The target is a DUF4174 domain-containing protein from Rhodospirillales.

Target sequence: MSSFVTSNEVLALDLSEYRWKNRVIISFISESGYSEAHQLSKNRDLALNGWNDRELVFIELGPNNIVMINGLSHNNMNTENLKNYFSADKYDYLAILVGKDGSEKLRSQKAITNEAIFKLIDSMPMRKQEMKNK

Starting binder sequence: LDLEKVRKKAERAAKDPPRRKFMATYLINLIKQELQKGNFEDAKELIKILIKFVELVIEYERAKQ

The predicted pose of the binder on its target:
């Protein structure tokens, strides 16, 4: 087995593993952004079945290199490329919706409501096809 | 690692529900790191900080009722 982890290498967080599998919502959280982050997390908790049905992955990037994916902590990840790509450092809080095609569909400096998330996703051709296949 | 700074941040975060899961995660990560390095005295102090953090959260939530 040639893939043994033999070092404390920091892995870059990128979205390539989600392309054509999941939609992604990313919270970029500064020290001043916790209130909005908390609200978005609560929104997910209130409608978890709706998020799961739309195959949403929830990524939270907090201060002190905190990375949470679907509520689980992930250590030793480098988030700088992702922060730079979305220009997240300009904001106290930034939420981004990324489609299955890897492109940004929505950005907000405030927590996004479930109504807004679902309305946007449900309007997409790929989502409409998914609903037919159910 | 400035343990007194971490202690003060944790005590402040305990009173602020939005910060709690991020502070808890941060403390757990620091404890893991210090244990893996063999810095058991620092790990012990961080564990005390985490215990105090949890106690403050419990006290804060009870006082709201």
């Amino acid at each position: 087995m040639s893939s043994f982890v033999t070092s404390n290498e920091v892995l870059a967080l990128d979205l390539s593993e989600y392309r054509w599998k999941n939609r992604v919502i990313i919270s970029f959280i500064s020290e001043s952004g916790y209130s909005e982050a908390h609200q978005l997390s609560k929104n997910r908790d209130l409608a978890l079945n709706g998020w799961n049905d739309r195959e949403l992955v929830f990524i939270e990037l907090g201060p002190n290199n905190i990375v949470m994916i679907n509520g689980l902590s992930h250590n030793n990840m480098n988030t700088e490329n992702l922060k730079n790509y979305f220009s997240a450092d300009k904001y106290d809080y930034l939420a981004i919706l990324v489609g299955k095609d890897g492109s940004e569909k929505l950005r907000s400096q405030k927590a996004i409501t479930n109504e807004a998330i679902f309305k946007l996703i449900d309007s997409m051709p790929m989502r409409k096809q998914e609903m037919k296949n159910k | 690692l400035d343990l007194e700074k971490v202690r003060k941040k944790a005590e402040r975060a305990a009173k602020d529900p939005p910060r709690r899961k991020f502070m808890a995660t941060y403390l757990i990560n620091l404890i893991k790191q210090e244990l893996q390095k063999g810095n058991f005295e620092d790990a012990k102090e961080l564990i005390k900080i985490l215990i105090k953090f949890v106690e403050l959260v419990i006290e804060y939530e009870r006082a709201k009722q």

All structures and effects on binding described here are computed by a model, and none is measured in an experiment.

What does Lys21Met + Asn29Asp do to the starting binder? The pair is expected to reduce affinity, so the starting binder remains the parent sequence. Binder Lys21 forms a salt bridge with target Glu60, hydrogen bonds to Ser41 and rests against Met68, whereas uncharged Met21 finds no lasting partner. Binder Asp29 only grazes target Ile66, Ser73 and Asn75, giving up the hydrogen bond to Asn75, and binder Thr25 loses target Met68. Losing the lysine's polar contacts is probably the main cost.

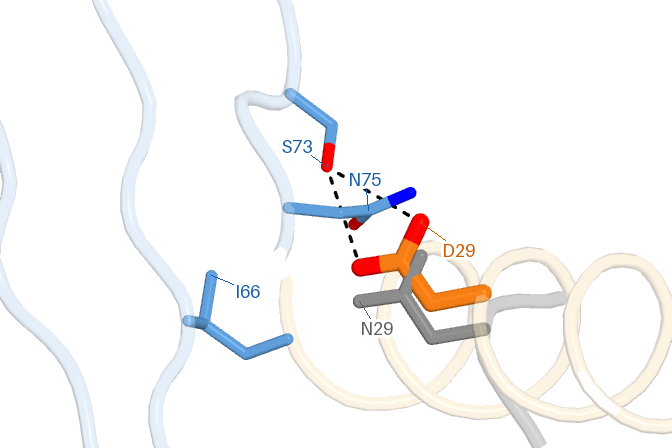
Asn29Asp beside target Ile66, Ser73 and Asn75, with the old side chain in gray, the new one in orange and target residues in blue. These views use one predicted model apiece and draw its polar contacts as dashes; the text goes by what most predictions agree on, which may be fewer bonds.

How does Phe22Leu + Tyr26Val compare with the parent sequence? This variant is expected to reduce affinity sharply. In the parent, binder Phe22 lies against target Ile29, Tyr34, Glu60 and Met68, and binder Tyr26 against target Asn64. The variant cannot be placed reliably on the target, so its contacts are unknown. Smaller aliphatic side chains may be unable to cover the surface that the two rings occupy.

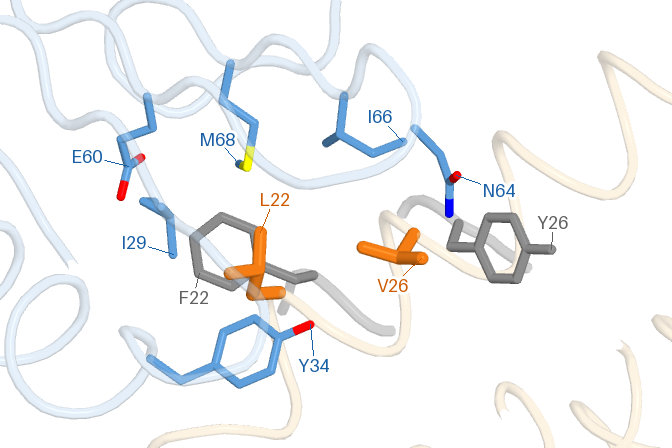
Phe22Leu + Tyr26Val with target Ile29, Tyr34, Glu60, Asn64, Ile66 and Met68.

What follows from Pro18Thr + Tyr26Leu? Predicted affinity is essentially unchanged, and the parent sequence is kept. Binder Thr18 meets target Tyr34, Ser35 and His38 as proline does, and binder Leu26 still reaches target Asn64. Elsewhere, binder Arg19 loses its hydrogen bond to the backbone of target Glu31, and binder Phe22 loses target Glu60. Neither a proline at 18 nor an aromatic ring at 26 seems indispensable.

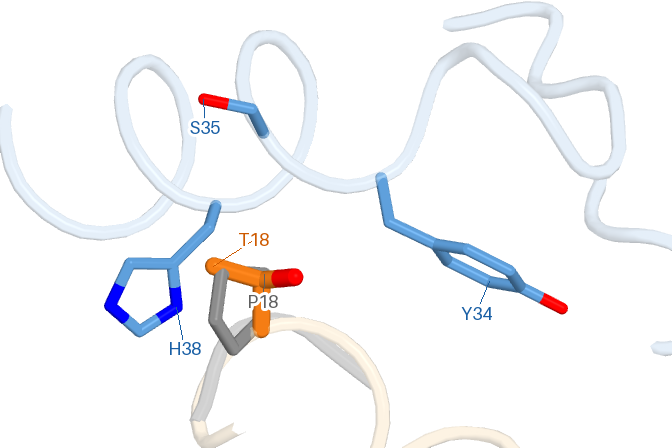
Pro18Thr with target Tyr34, Ser35 and His38.

What is the effect of Thr25Ala + Tyr26Arg? These changes are expected to enhance affinity, and the variant becomes the parent sequence. Binder Thr25 touches target Ile66 and Met68, while the smaller Ala25 retains only Ile66. Binder Arg26 takes over the tyrosine's contact with target Asn64. The contacts alone do not explain the gain. Alanine and arginine both favor helices and may steady the binder's second helix, which faces the target.

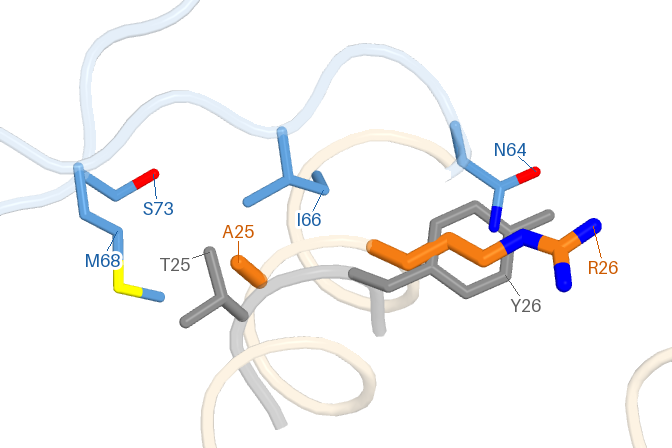
Thr25Ala + Tyr26Arg with target Asn64, Ile66, Met68 and Ser73.

How does the binder respond to Phe22Trp + Asn29Ser? The combination is expected to enhance affinity, and both changes are carried forward. Binder Trp22 contacts the same target residues as Phe22 does in this parent: Ile29, Tyr34, Glu60, Gly62, Ile66 and Met68. Binder Ser29 merely brushes target Asn75, where asparagine makes a hydrogen bond. The larger indole ring plausibly fills this mostly nonpolar patch more completely, although neither change is tested alone.

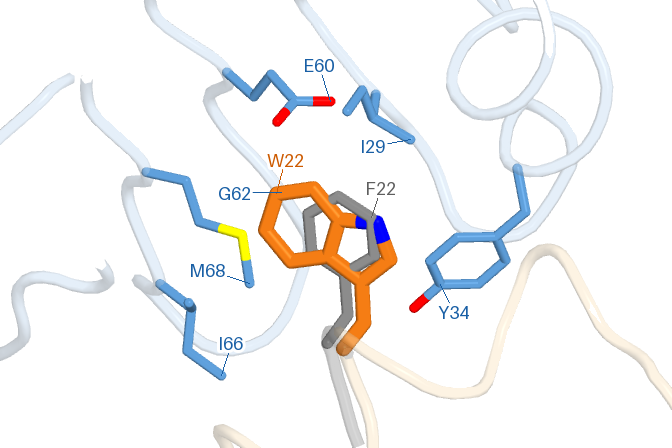
Phe22Trp among target Ile29, Tyr34, Glu60, Gly62, Ile66 and Met68.

What happens with Lys21Pro + Ala25Val? This pair is expected to reduce affinity and is set aside. Binder Pro21 has only a glancing contact with target Met68 and cannot replace the lysine's bonds to target Ser41 and Glu60. Proline may also strain the helix. Binder Val25 keeps target Ile66 and adds Ser73, but that extra contact apparently does not make up the loss.

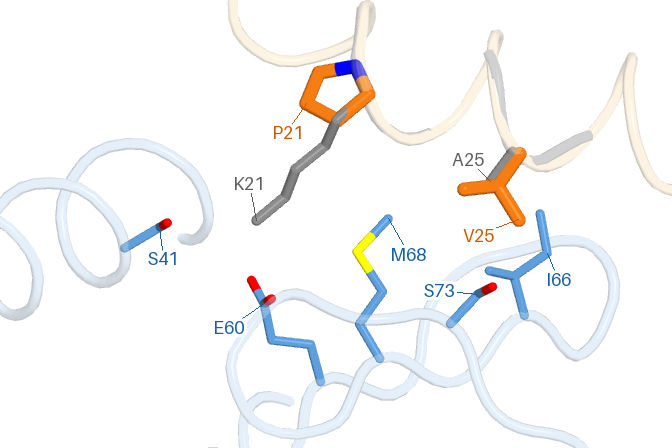
Lys21Pro + Ala25Val with target Ser41, Glu60, Ile66, Met68 and Ser73.

Where does Pro18Val + Trp22Phe leave the design? A large reduction in affinity is expected, so the parent sequence stands. Binder Val18 keeps target Tyr34 and His38 but trades Ser35 for Ala37. Binder Phe22 retains the tryptophan's contacts except target Tyr34. Meanwhile, binder Pro17 settles against target His38, and binder Arg19 loses its salt bridge to target Glu31. The smaller ring and the branched valine together may seat this end of the helix less well.

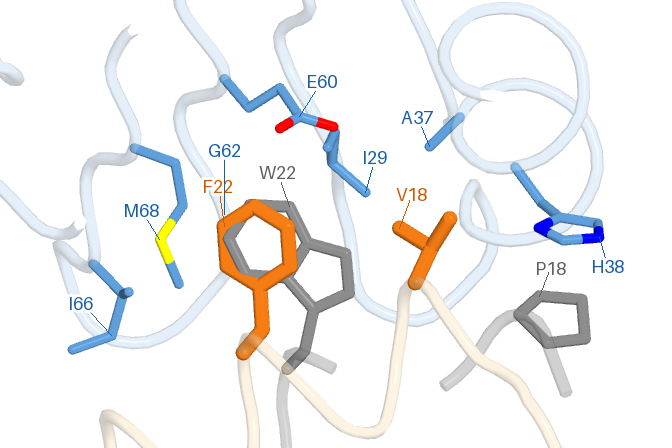
Pro18Val + Trp22Phe with target Ile29, Ala37, His38, Glu60, Gly62, Ile66 and Met68.

What comes of Trp22Glu + Arg26Gly? The variant is expected to reduce affinity greatly, and no dependable bound structure emerges. It removes the broad contact surface of binder Trp22, along with the packing and hydrogen bond that binder Arg26 makes with target Asn64 in this parent. Glutamate would put a negative charge among nonpolar target side chains and near target Glu60, while glycine probably loosens the helix.

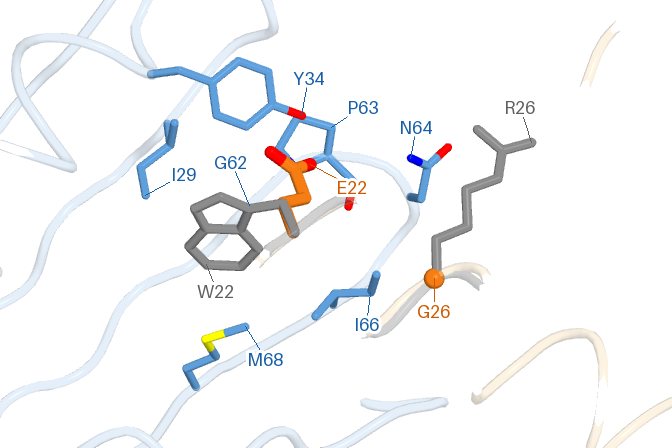
Trp22Glu + Arg26Gly laid onto the parent's pose, with target Ile29, Tyr34, Gly62, Pro63, Asn64, Ile66 and Met68.

How does Lys21Trp + Ala25Trp fare? Together these are expected to reduce affinity severely, and the binder's position on the target becomes uncertain. Tryptophan cannot reproduce the charge pairing of binder Lys21 with target Glu60. At binder position 25, where a methyl group already reaches target Ile66, an indole may be too bulky to let the helix lie close.

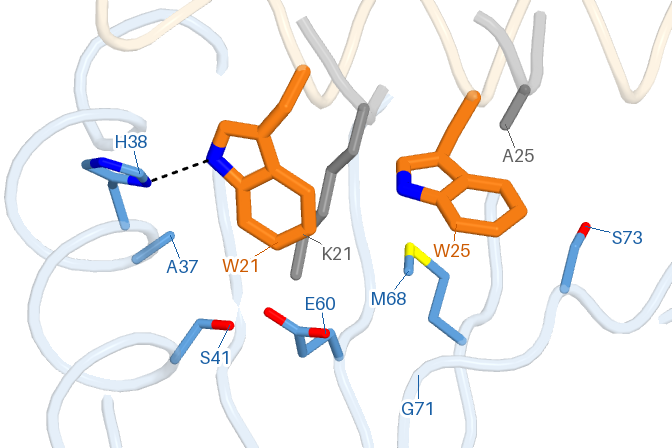
Lys21Trp + Ala25Trp with target Ala37, His38, Ser41, Glu60, Met68, Gly71 and Ser73.

What does Ala25Tyr + Arg26Asn bring? It is expected to reduce affinity, and neither change is kept. Binder Tyr25 lies against target Met68 and Ser73 instead of Ile66. The shorter binder Asn26 still touches target Asn64 but lacks the arginine's hydrogen bond. Target Glu31 also switches its salt bridge from binder Arg19 to binder Lys9, which suggests that the binder shifts, perhaps to make room for the tyrosine.

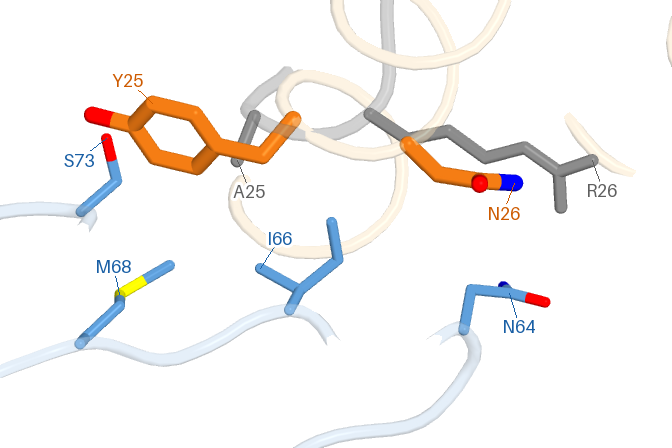
Ala25Tyr + Arg26Asn with target Asn64, Ile66, Met68 and Ser73.

Which way does Pro18Glu + Arg26Lys move the design? Reduced affinity is expected, leaving the parent sequence in place. Binder Glu18 keeps target Ser35 and His38 but loses Tyr34, whose aromatic face probably suits proline better than a carboxylate. Binder Lys26 preserves the positive charge and the contact with target Asn64, though not the hydrogen bond. The salt bridge from binder Arg19 to target Glu31 also disappears.

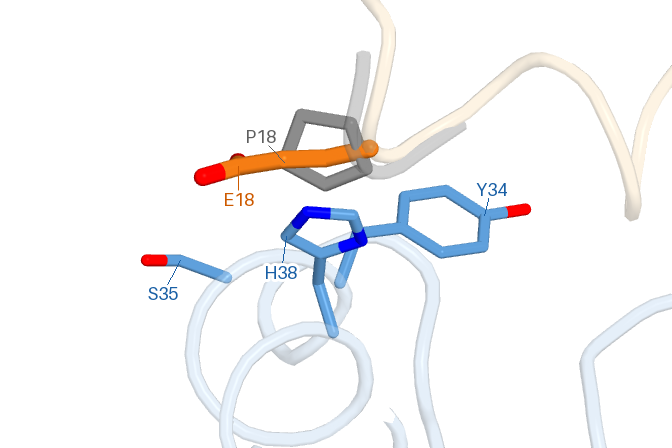
Pro18Glu with target Tyr34, Ser35 and His38.

What is the result of Ser29Asp + Lys32Glu? The pair is expected to enhance affinity and enters the parent sequence. Binder Asp29 sits against target Asn75, which serine only skims. Binder Glu32 just reaches the same residue, whereas Lys32 has no consistent target contact. Closer packing or a more suitable local charge could be responsible, but neither acid forms a salt bridge with the target, and their contributions cannot be separated.

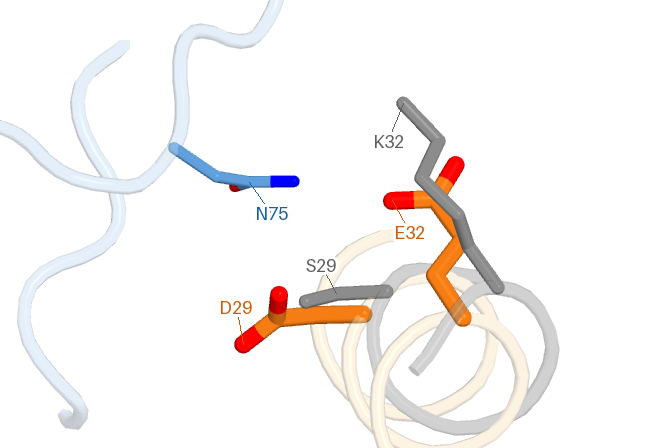
Ser29Asp + Lys32Glu near target Asn75.

How does Arg19His + Lys21His measure up against this parent? It is expected to reduce affinity substantially. Binder His19 touches target Tyr34, just as Arg19 does here. Binder His21 keeps target Met68 but loses the bonds to Ser41 and Glu60, probably because histidine is shorter than lysine and mostly uncharged. Binder Asp29 also comes away from target Asn75, and a new salt bridge from binder Lys9 to target Glu31 does not appear to compensate.

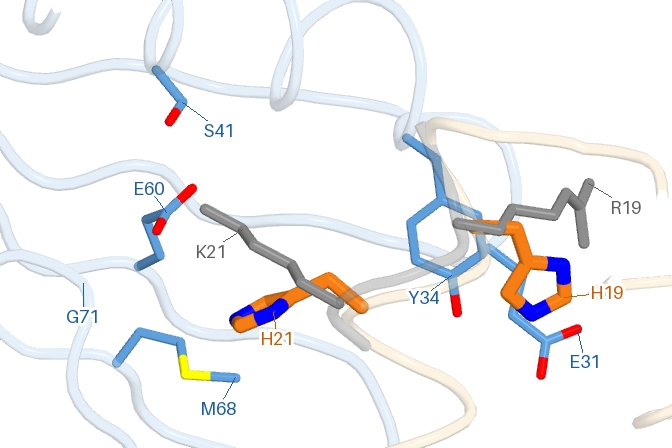
Arg19His + Lys21His with target Glu31, Tyr34, Ser41, Glu60, Met68 and Gly71.

What about Pro18Gln + Lys21Tyr? This variant is expected to reduce affinity by a wide margin, and its bound arrangement is too uncertain to interpret. It replaces binder Pro18, which nestles against target Tyr34, Ser35 and His38, with a longer polar side chain. It also removes the charged amine that serves target Ser41 and Glu60, a likely cost given the other replacements of binder Lys21.

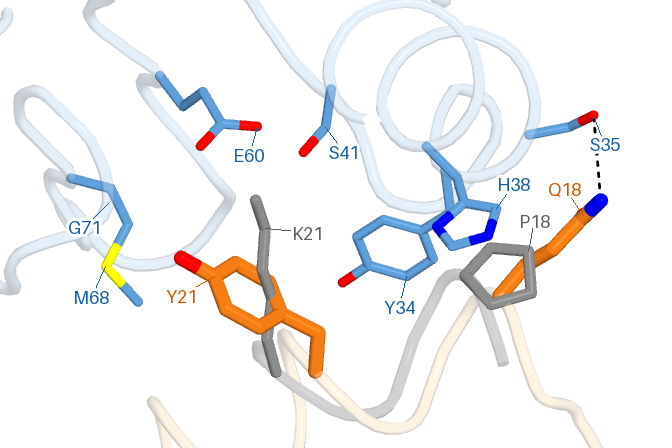
Pro18Gln + Lys21Tyr with target Tyr34, Ser35, His38, Ser41, Glu60, Met68 and Gly71.

What does the model make of Pro17Tyr + Pro18Asn? The changes are expected to reduce affinity strongly. Binder Tyr17 leans on target His38, which Pro17 scarcely reaches, and binder Asn18 keeps target Tyr34, Ser35 and His38. Farther along, target Ile66 loses binder Ala25 and Arg26 and meets binder Asp29 instead. The local contacts do not explain so large a drop, but replacing both prolines may alter how the helix starts and lies across the target.

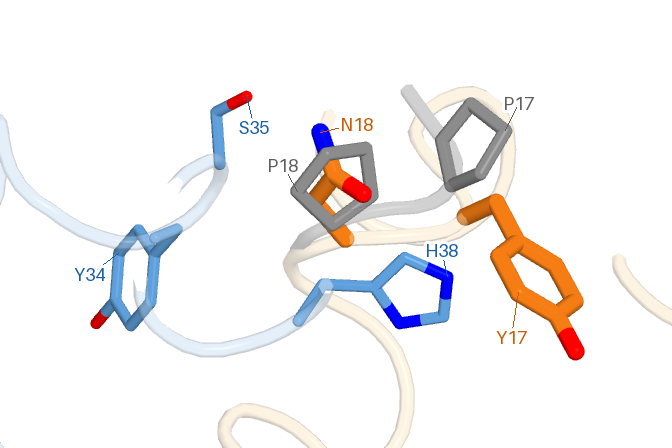
Pro17Tyr + Pro18Asn with target Tyr34, Ser35 and His38.

How does Ala25Ser + Arg26Leu turn out? It is expected to reduce affinity and is not adopted. Binder Ser25 keeps target Ile66 and gains a hydrogen bond to Ser73, while binder Leu26 touches target Asn64 and Ile66 just as arginine does. Nothing in these contacts accounts for the decline. Serine's weaker preference for helices or the loss of arginine's polar tip might contribute.

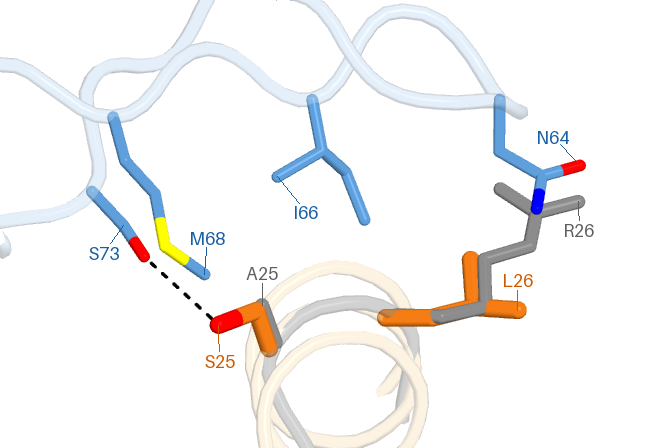
Ala25Ser + Arg26Leu with target Asn64, Ile66, Met68 and Ser73.

The best design overall carries Phe22Trp + Thr25Ala + Tyr26Arg + Asn29Asp + Lys32Glu, a combination expected to enhance affinity greatly over the starting binder. Its interface is predicted with confidence.

Final binder sequence: LDLEKVRKKAERAAKDPPRRKWMAARLIDLIEQELQKGNFEDAKELIKILIKFVELVIEYERAKQ

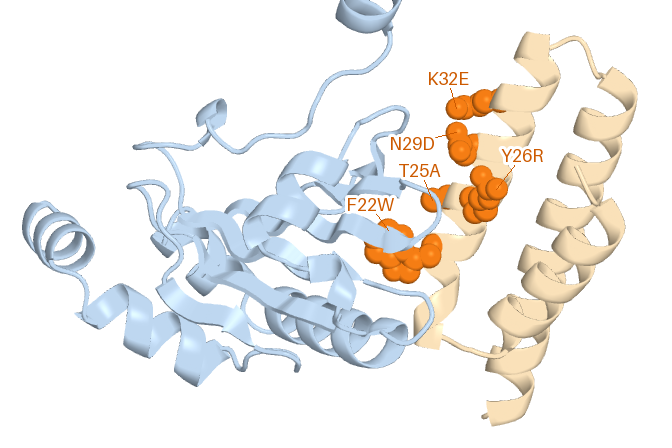
The whole final complex, with the target in pale blue, the binder in pale orange and side chains that differ from the start as orange spheres.

For this target, the predictions favor a binder helix anchored by neighbors at positions 21 and 22. Binder Lys21 supplies a long, positively charged side chain for target Glu60 and Ser41, and every variant replacing it has lower predicted affinity. Position 22 suits a large aromatic residue, with tryptophan in the best designs spanning target Ile29, Tyr34, Glu60, Gly62, Ile66 and Met68.

Around that core, the predictions favor a compact residue at binder position 18 against target Tyr34, Ser35 and His38: proline, with threonine apparently tolerated. They also favor a small binder Ala25 against target Ile66, binder Arg26 along target Asn64 and Ile66, and acidic binder residues at 29 and 32 near target Asn75. Because the changes all come in pairs, each single-position preference is an inference. On that evidence, the things to avoid are removing the charge at 21, placing a nonaromatic residue at 22, crowding 25 with a ring, and replacing both prolines at 17 and 18.